Q: The target is a YdhG-like domain-containing protein.

Target sequence: MTYLSPVIVAIALFLCWNDGVCLWYIKPINMSQEVTDYIKKLQPWQIKVCETLRKTVKSIIPDVEERLQYGKPHYLKNGHYAAVIHAAKDKVSFMLFNATELPEIKGFFKSMSGPERKTATITEGQEVDYKQLGDLLKKASKSL

Starting antibody Fv: VH: QITLKESGPTLVKPTQTLTLTCTFSGFSLYSGIVGVSWIRQPPGKALEWLASIDYLDDEYYNPSLKSRLTVTKDTSKNQVVLTMTNMDPVDTATYYCARADYSPLGYWGQGTLVTVSS VL: DIQMTQSPSSLSTSVGDRVTITCRASQDISYRVAWYQQKPGKAPKLLIYDGSKLLSGVASRFSGSGSGTDFTFTISSLQPEDVATYFCQQTYDISGTFGQGTKLEIK

Co-folded model of the target and the binder:
Amino acid sequence: MTYLSPVIVAIALFLCWNDGVCLWYIKPINMSQEVTDYIKKLQPWQIKVCETLRKTVKSIIPDVEERLQYGKPHYLKNGHYAAVIHAAKDKVSFMLFNATELPEIKGFFKSMSGPERKTATITEGQEVDYKQLGDLLKKASKSL
Amino acid sequence: QITLKESGPTLVKPTQTLTLTCTFSGFSLYSGIVGVSWIRQPPGKALEWLASIDYLDDEYYNPSLKSRLTVTKDTSKNQVVLTMTNMDPVDTATYYCARADYSPLGYWGQGTLVTVSS
Amino acid sequence: DIQMTQSPSSLSTSVGDRVTITCRASQDISYRVAWYQQKPGKAPKLLIYDGSKLLSGVASRFSGSGSGTDFTFTISSLQPEDVATYFCQQTYDISGTFGQGTKLEIK
């Protein structure tokens, strides 16, 4: 089967103005296929969490670069690391970079490997405040 | 400067367990966004990835060899250790450790030849 | 498991010639390919990553192109020091599968 991902194909087809000129300015939604494939292999509850986190990151950082690095989605703003999604066997972790000034949230969002990296830990069945996570990301990534 | 060096036995008998240590300097697995990989190359043959460990402590194994491989790290010593059980003459190869930033293997050790023979 | 099929397996040509080596991936890997040079008795040396990005300090006669499943490595004008074996590697996932290699020699 020789078709592109729905996102990439839709943007490419939509953007050609009688093209002879494809529009470089209209960025594809920068959703890498490698990250899509990563998420599809997860447990059902993790798929839902990771898809929502992915959408949250894109909403906060529209020009974000998304790539799979060491088997985990990494997100960069202007070439600087902003966030990582890490699906482990029984949890999903959402790590924010440049997070020194962000408050910890006991039992949920804590420093890892120093004050500049903080991680939200999500387990199955947990209600997640994605707006709160988006706000934290927005604050940490503002200066990137 | 970034360096990696493999150490361990160069001769192993069939059925024995191989333990190799990668000692590195110029970077830390925790302070960077990096991983360390083990790759082997039988004489005159293709490179084969064996195992990796990354800055978030995830371990990755070649599925065809997974039951025989263990990778661990000792951050206080800047070391990554590979263990491979039940060695066989077909496992004779040069074993490399390498660091990847972002994905390609930009920094390699010199390699160590391990011969499996009775 | 992503397979990388590299061709040709060996190549003998003259100094100054253009050299082309190809790799085909068993699935779409976007631009995620790396190219290595390996001389006898030495570790592989990374030349090109992400399909076309030349590593700092690598001669400009080396280049890479392609996306999806078909990738090309080119030496624009072969030099004597380029005699080596060349490998592609998919860098799309952690397994980092390598091609079988292309042994490059001078006639």
């Amino acid at each position: 089967m020789t078709y592109l991902s729905p996102v990439i194909v839709a943007i490419a087809l939509f953007l050609c103005w009688n093209d002879g000129v494809c529009l470089w300015y209209i960025k594809p939604i920068n959703m890498s296929q490698e990250v899509t494939d990563y998420i599809k292999k997860l447990q059902p509850w993790q798929i839902k969490v990771c898809e929502t986190l992915r959408k949250t990151v894109k909403s906060i950082i529209p020009d974000v670069e998304e790539r799979l690095q060491y088997g985990k989605p990494h997100y960069l703003k202007n070439g600087h690391y902003a966030a990582v999604i890490h699906a482990a066997k029984d949890k999903v972790s959402f790590m924010l970079f440049n997070a020194t000034e962000l408050p910890e949230i006991k039992g949920f969002f804590k420093s890892m490997s120093g004050p500049e990296r903080k991680t939200a830990t999500i387990t199955e069945g947990q209600e997640v405040d994605y707006k709160q996570l988006g706000d934290l990301l927005k604050k940490a990534s503002k200066s990137l | 400067q970034i360096t990696l060096k493999e150490s361990g036995p160069t001769l192993v008998k069939p059925t024995q367990t191989l333990t190799l240590t990668c000692t590195f300097s110029g970077f830390s697995l925790y302070s960077g966004i990096v991983g360390v990989s083990w790759i082997r190359q039988p004489p005159g043959k293709a490179l084969e990835w064996l195992a990796s460990i990354d800055y978030l402590d995830d371990e990755y194994y070649n599925p065809s060899l997974k039951s025989r491989l263990t990778v661990t790290k000792d951050t206080s010593k800047n070391q990554v250790v590979l263990t491979m059980t039940n060695m066989d003459p077909v496992d004779t190869a040069t074993y490399y450790c390498a660091r990847a930033d972002y994905s390609p293997l930009g920094y390699w050790g010199q390699g160590t030849l391990v011969t499996v023979s009775s | 498991d992503i397979q990388m099929t590299q061709s040709p397996s060996s190549l003998s040509t003259s100094v100054g010639d253009r050299v082309t080596i190809t790799c085909r991936a068993s699935q779409d890997i976007s631009y995620r390919v790396a190219w290595y040079q390996q001389k006898p008795g030495k570790a592989p040396k990374l030349l090109i990553y992400d399909g076309s990005k030349l590593l700092s300090g690598v001669a400009s006669r080396f280049s890479g192109s392609g996306s999806g499943t078909d990738f090309t490595f080119t030496i624009s004008s072969l030099q004597p020091e380029d005699v080596a074996t060349y490998f592609c590697q998919q860098t799309y996932d952690i397994s980092g599968t390598f091609g079988q290699g292309t042994k490059l020699e001078i006639k």

A: All the structures and binding effects discussed here are predictions, not measurements.

Q: Numbering each chain sequentially, with H: and L: for the antibody's heavy and light chains and no prefix for the target, what does H:I33L do?

A: It is predicted to weaken binding. In CDR-H1, H:I33 rests against the aromatic residues Y81 and F97. Leucine is the same size but branches farther from the backbone, so shape may matter, though the mutant cannot be placed reliably enough to tell. The starting design remains the running best.

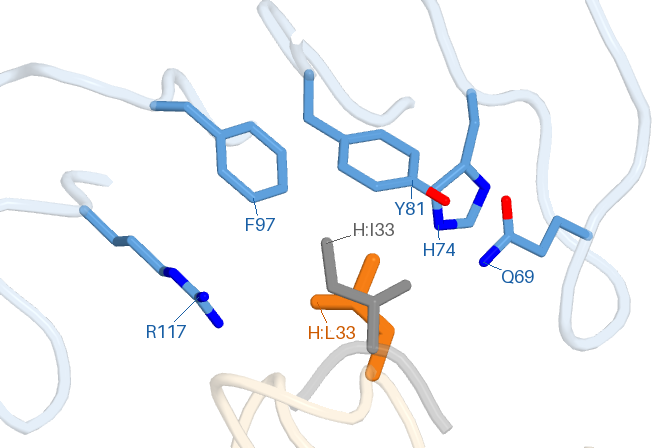
H:I33L near Y81 and F97, with the old side chain gray, the new one orange and target residues blue. Throughout, dashed lines are the polar contacts of just the one model drawn; the text goes by what most predictions agree on, which may be fewer bonds.

Q: What about H:D101Q, in CDR-H3?

A: Predicted binding is essentially unchanged. The aspartate only grazes Q69 and Y70, and glutamine grazes Y70, so the negative charge seems to contribute little. The substitution is not kept.

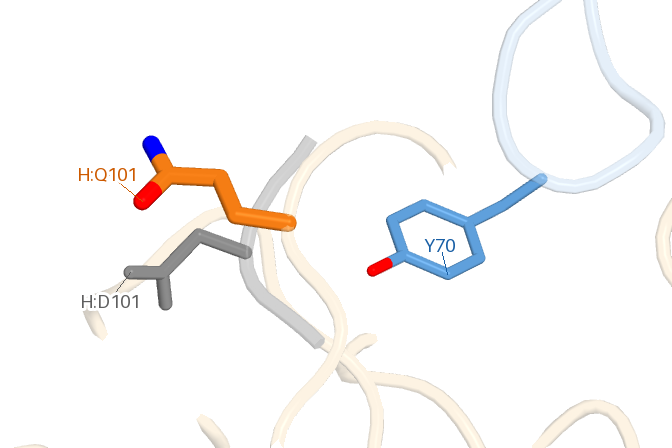
H:D101Q beside Y70.

Q: How does H:G35M fare in CDR-H1?

A: This mutant is predicted to bind much more tightly and becomes the running best. Glycine offers Y70 only a backbone hydrogen bond. Methionine keeps it and lays a flexible, nonpolar side chain against the tyrosine, plausibly filling unused space. H:I33 also gains a backbone hydrogen bond and packing with Y70, and H:Y55 settles against H74, although H:S31 loses its backbone bond to R117.

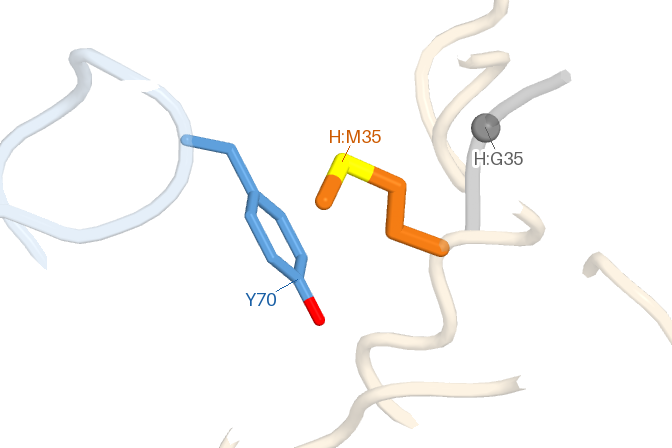
H:G35M beside Y70.

Q: And H:V34E in CDR-H1 together with H:D54Q in CDR-H2?

A: The pair is predicted to weaken binding sharply and is dropped. H:V34 hardly meets Y70, whereas glutamate forms a salt bridge with R117. But H:D54 lies against Y70 and pairs with the charge of K72, and glutamine only brushes them. The pose shifts, and packing is lost between H:I33 and Y70 and between H:Y55 and H74. Losing the K72 salt bridge may be costly, but neither substitution is isolated.

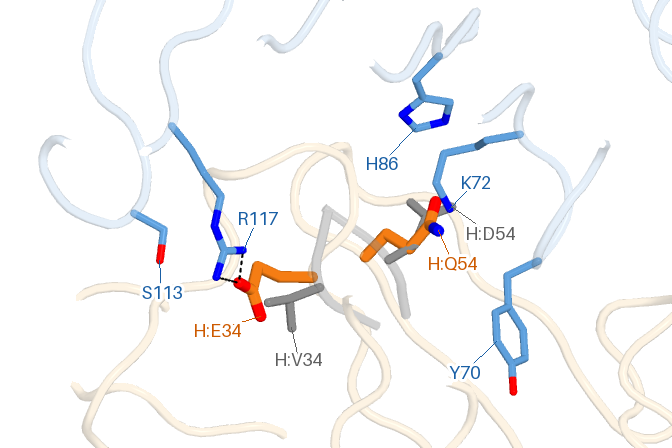
H:V34E and H:D54Q near Y70, K72 and R117, with the old binder laid onto the new pose.

Q: What happens with H:A100N, in CDR-H3?

A: It is predicted to bind more weakly than the running best, so alanine stays. Both residues hydrogen-bond to Y70 through the backbone, and asparagine adds packing there, so the contacts do not explain the loss. One possibility is the cost of partly burying a polar amide.

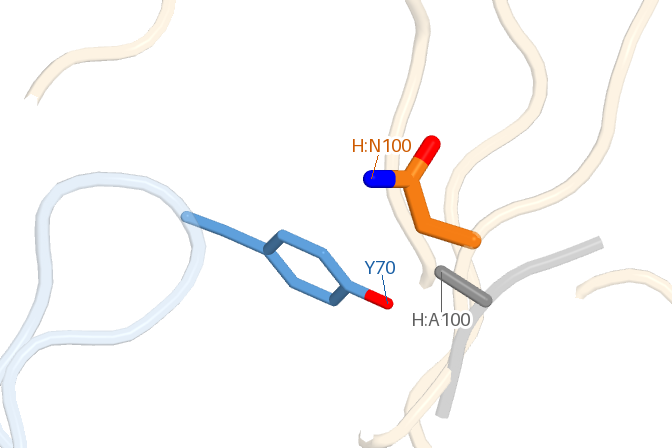
H:A100N next to Y70.

Q: What is the effect of H:D58E, in CDR-H2?

A: The substitution is predicted to weaken binding and is set aside. Aspartate makes a salt bridge with K72 and a hydrogen bond to H86, while glutamate merely leans on H86. The charge is the same, but the extra methylene probably carries it out of position. Elsewhere, the hydrogen bond from H:Y102 to R67 switches to the antibody's backbone.

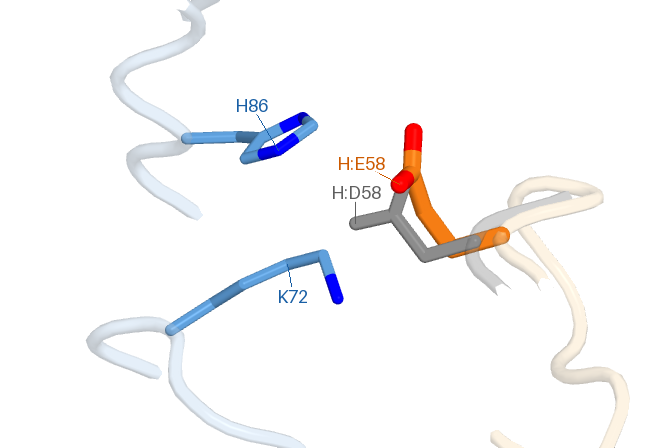
H:D58E with K72 and H86.

Q: On the light chain, what does L:Y31F do?

A: It leaves predicted binding about where it is. Neither residue at this CDR-L1 position holds a lasting contact with the target, which may be why the hydroxyl is dispensable. H:Y102 gains packing against E65, but the running best stands.

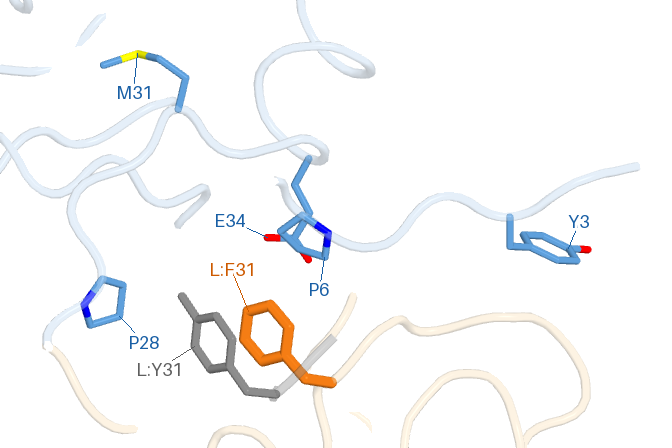
L:Y31F with target residues P28, M31 and E34.

Q: And the same exchange in CDR-H2, H:Y55F?

A: Here the mutant is predicted to bind far more weakly. H:Y55 nestles against Y70, H74 and F97 and hydrogen-bonds to H74. Phenylalanine still meets Y70 and H74 but loses the hydrogen bond and the F97 contact. The hydroxyl likely both engages the histidine and positions the ring. Tyrosine is retained.

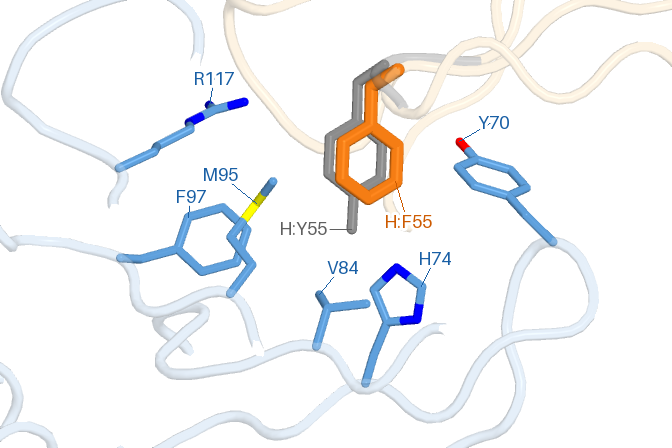
H:Y55F among Y70, H74 and F97.

Q: What comes of combining H:S31N in CDR-H1 with H:Y102R in CDR-H3?

A: Binding is predicted to stay much the same, and the pair is not adopted. H:N31 makes a backbone hydrogen bond to R117, where serine has no stable contact. H:Y102 hydrogen-bonds to E65, R67 and, through its backbone, Q69, and lies against R67 and L76. Arginine keeps the L76 contact, forms a salt bridge with E65 and bonds to the G79 backbone, but brings positive charge near R67. The salt bridge from L:D50 to R67 disappears, as does H:I33 packing with Y70. Gains and losses may cancel.

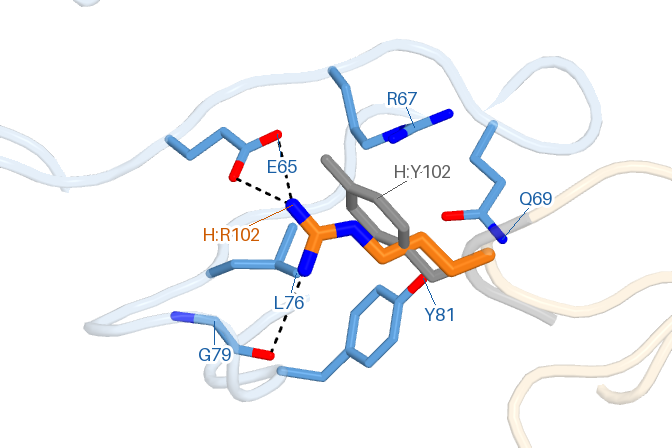
H:Y102R with E65, R67, L76 and G79.

Q: How about H:L56R, in CDR-H2?

A: It is predicted to weaken binding greatly, so leucine stays. Leucine sits against K72 and M95. Arginine keeps those contacts and reaches H86, but H:D58 loses its hydrogen bond to H86, H:Y60 its bond to the Y70 backbone, and H:Y102 its contact with L76. A long, positive side chain beside K72 probably disturbs the surrounding polar network.

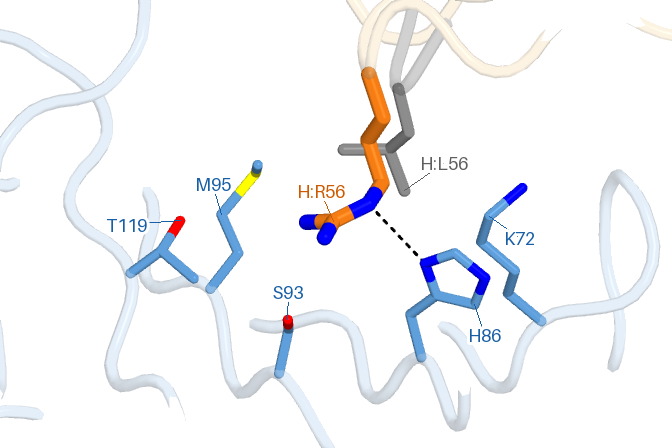
H:L56R near K72, H86 and M95.

Q: Back in CDR-H1, what does H:I33Y do?

A: This mutant is predicted to bind much more weakly and is discarded. Tyrosine preserves the backbone hydrogen bond to Y70 and the contacts with Y81 and F97, but gives up isoleucine's packing against Y70. H:D58 also loses its bond to H86. Taken with H:I33L, this suggests a site suited to a compact, beta-branched side chain.

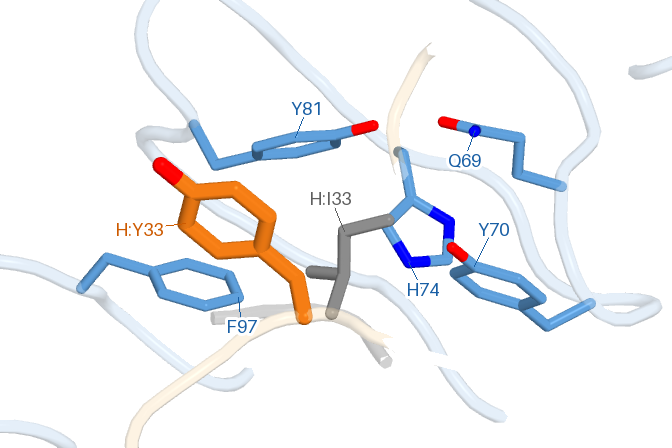
H:I33Y among Y70, Y81 and F97.

Q: What if H:Y102R is paired with L:I94L, in CDR-L3?

A: No real change in binding is predicted, and neither is carried forward. Arginine again trades tyrosine's contacts for an E65 salt bridge and a bond to the G79 backbone, close to the like charge of R67. L:L94 rests against Y70, which isoleucine only skims in the running best. Each substitution may be neutral, or they may offset each other.

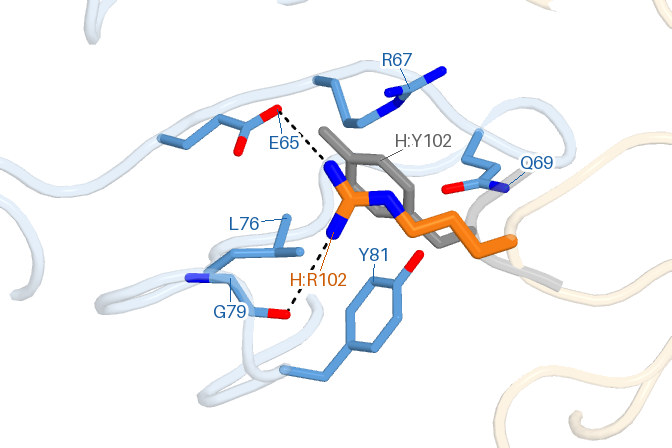
H:Y102R near E65, R67 and G79.

Q: How does L:R32S, in CDR-L1, turn out?

A: It is predicted to weaken binding severely, so arginine remains. Despite sitting near the positive R67, L:R32 forms a salt bridge with E34 and a hydrogen bond to the L68 backbone. Serine makes no persistent contact, presumably being too short to reach. H:Y55 packing with H74 and the H:Y102 hydrogen bond to R67 are lost too.

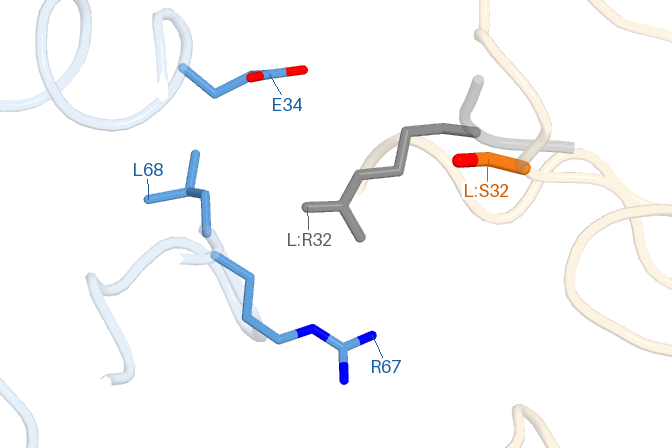
L:R32S with E34, R67 and L68.

Q: And H:S31N with H:I33V, both in CDR-H1?

A: Together they are predicted to strengthen binding, and this mutant becomes the running best. Asparagine just brushes R117, where serine has no lasting contact. Valine keeps the backbone bond to Y70 and the contacts with Y81 and F97, though not the packing against Y70. H:Y102 gains packing with E65 and now bonds to R67 through its backbone instead. Valine fits the idea of a compact, beta-branched residue, but the contacts do not clearly explain the gain, and neither substitution can take the credit alone.

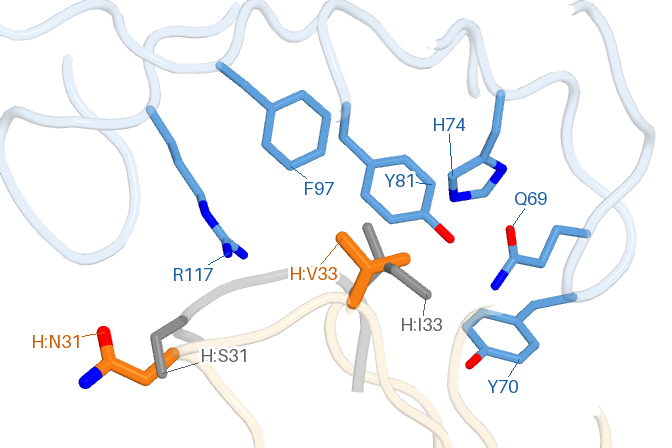
H:S31N and H:I33V with Y70, Y81, F97 and R117.

Q: Which design is best overall?

A: The one carrying H:S31N, H:I33V and H:G35M. It is predicted to bind far more tightly than the start, with a confidently modelled interface.

Final design: VH: QITLKESGPTLVKPTQTLTLTCTFSGFSLYNGVVMVSWIRQPPGKALEWLASIDYLDDEYYNPSLKSRLTVTKDTSKNQVVLTMTNMDPVDTATYYCARADYSPLGYWGQGTLVTVSS VL: DIQMTQSPSSLSTSVGDRVTITCRASQDISYRVAWYQQKPGKAPKLLIYDGSKLLSGVASRFSGSGSGTDFTFTISSLQPEDVATYFCQQTYDISGTFGQGTKLEIK

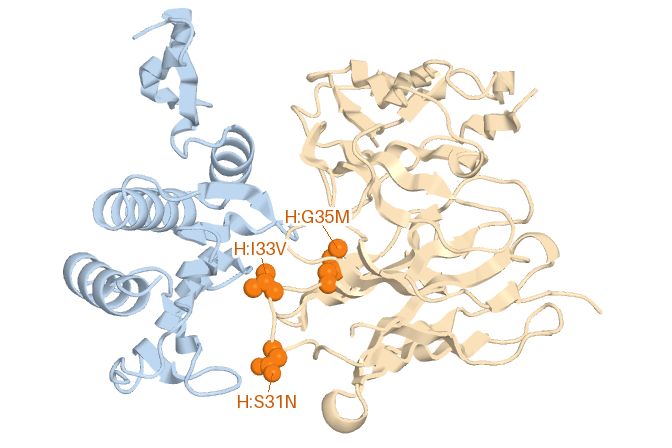
The final complex, with the target pale blue, the binder pale orange and the side chains changed by H:S31N, H:I33V and H:G35M as orange spheres.

Q: What does this target want from a binder?

A: The predictions favor surrounding Y70, with backbone hydrogen bonds from H:V33, H:M35 and H:A100 and nonpolar packing from H:M35, the clearest single gain. Against Y81 and F97 they favor a compact, beta-branched residue, best seen as H:V33 alongside H:N31.

Around K72 they favor the short acids H:D54 and H:D58, the hydrogen-bonding H:Y60 and the uncharged H:L56. H74 is best served by H:Y55 with its hydroxyl, and E34 by the long, positive L:R32. There appears to be more freedom at H:D101 and L:Y31, and arginine is tolerated in place of H:Y102 in both pairings.

The predictions argue against leucine or tyrosine in place of H:V33, asparagine at H:A100, a longer acid at H:D58, arginine at H:L56, H:V34E combined with H:D54Q, and removing the H:Y55 hydroxyl or the reach and charge of L:R32. Even a conservative substitution can weaken predicted binding when it displaces a well-positioned polar group.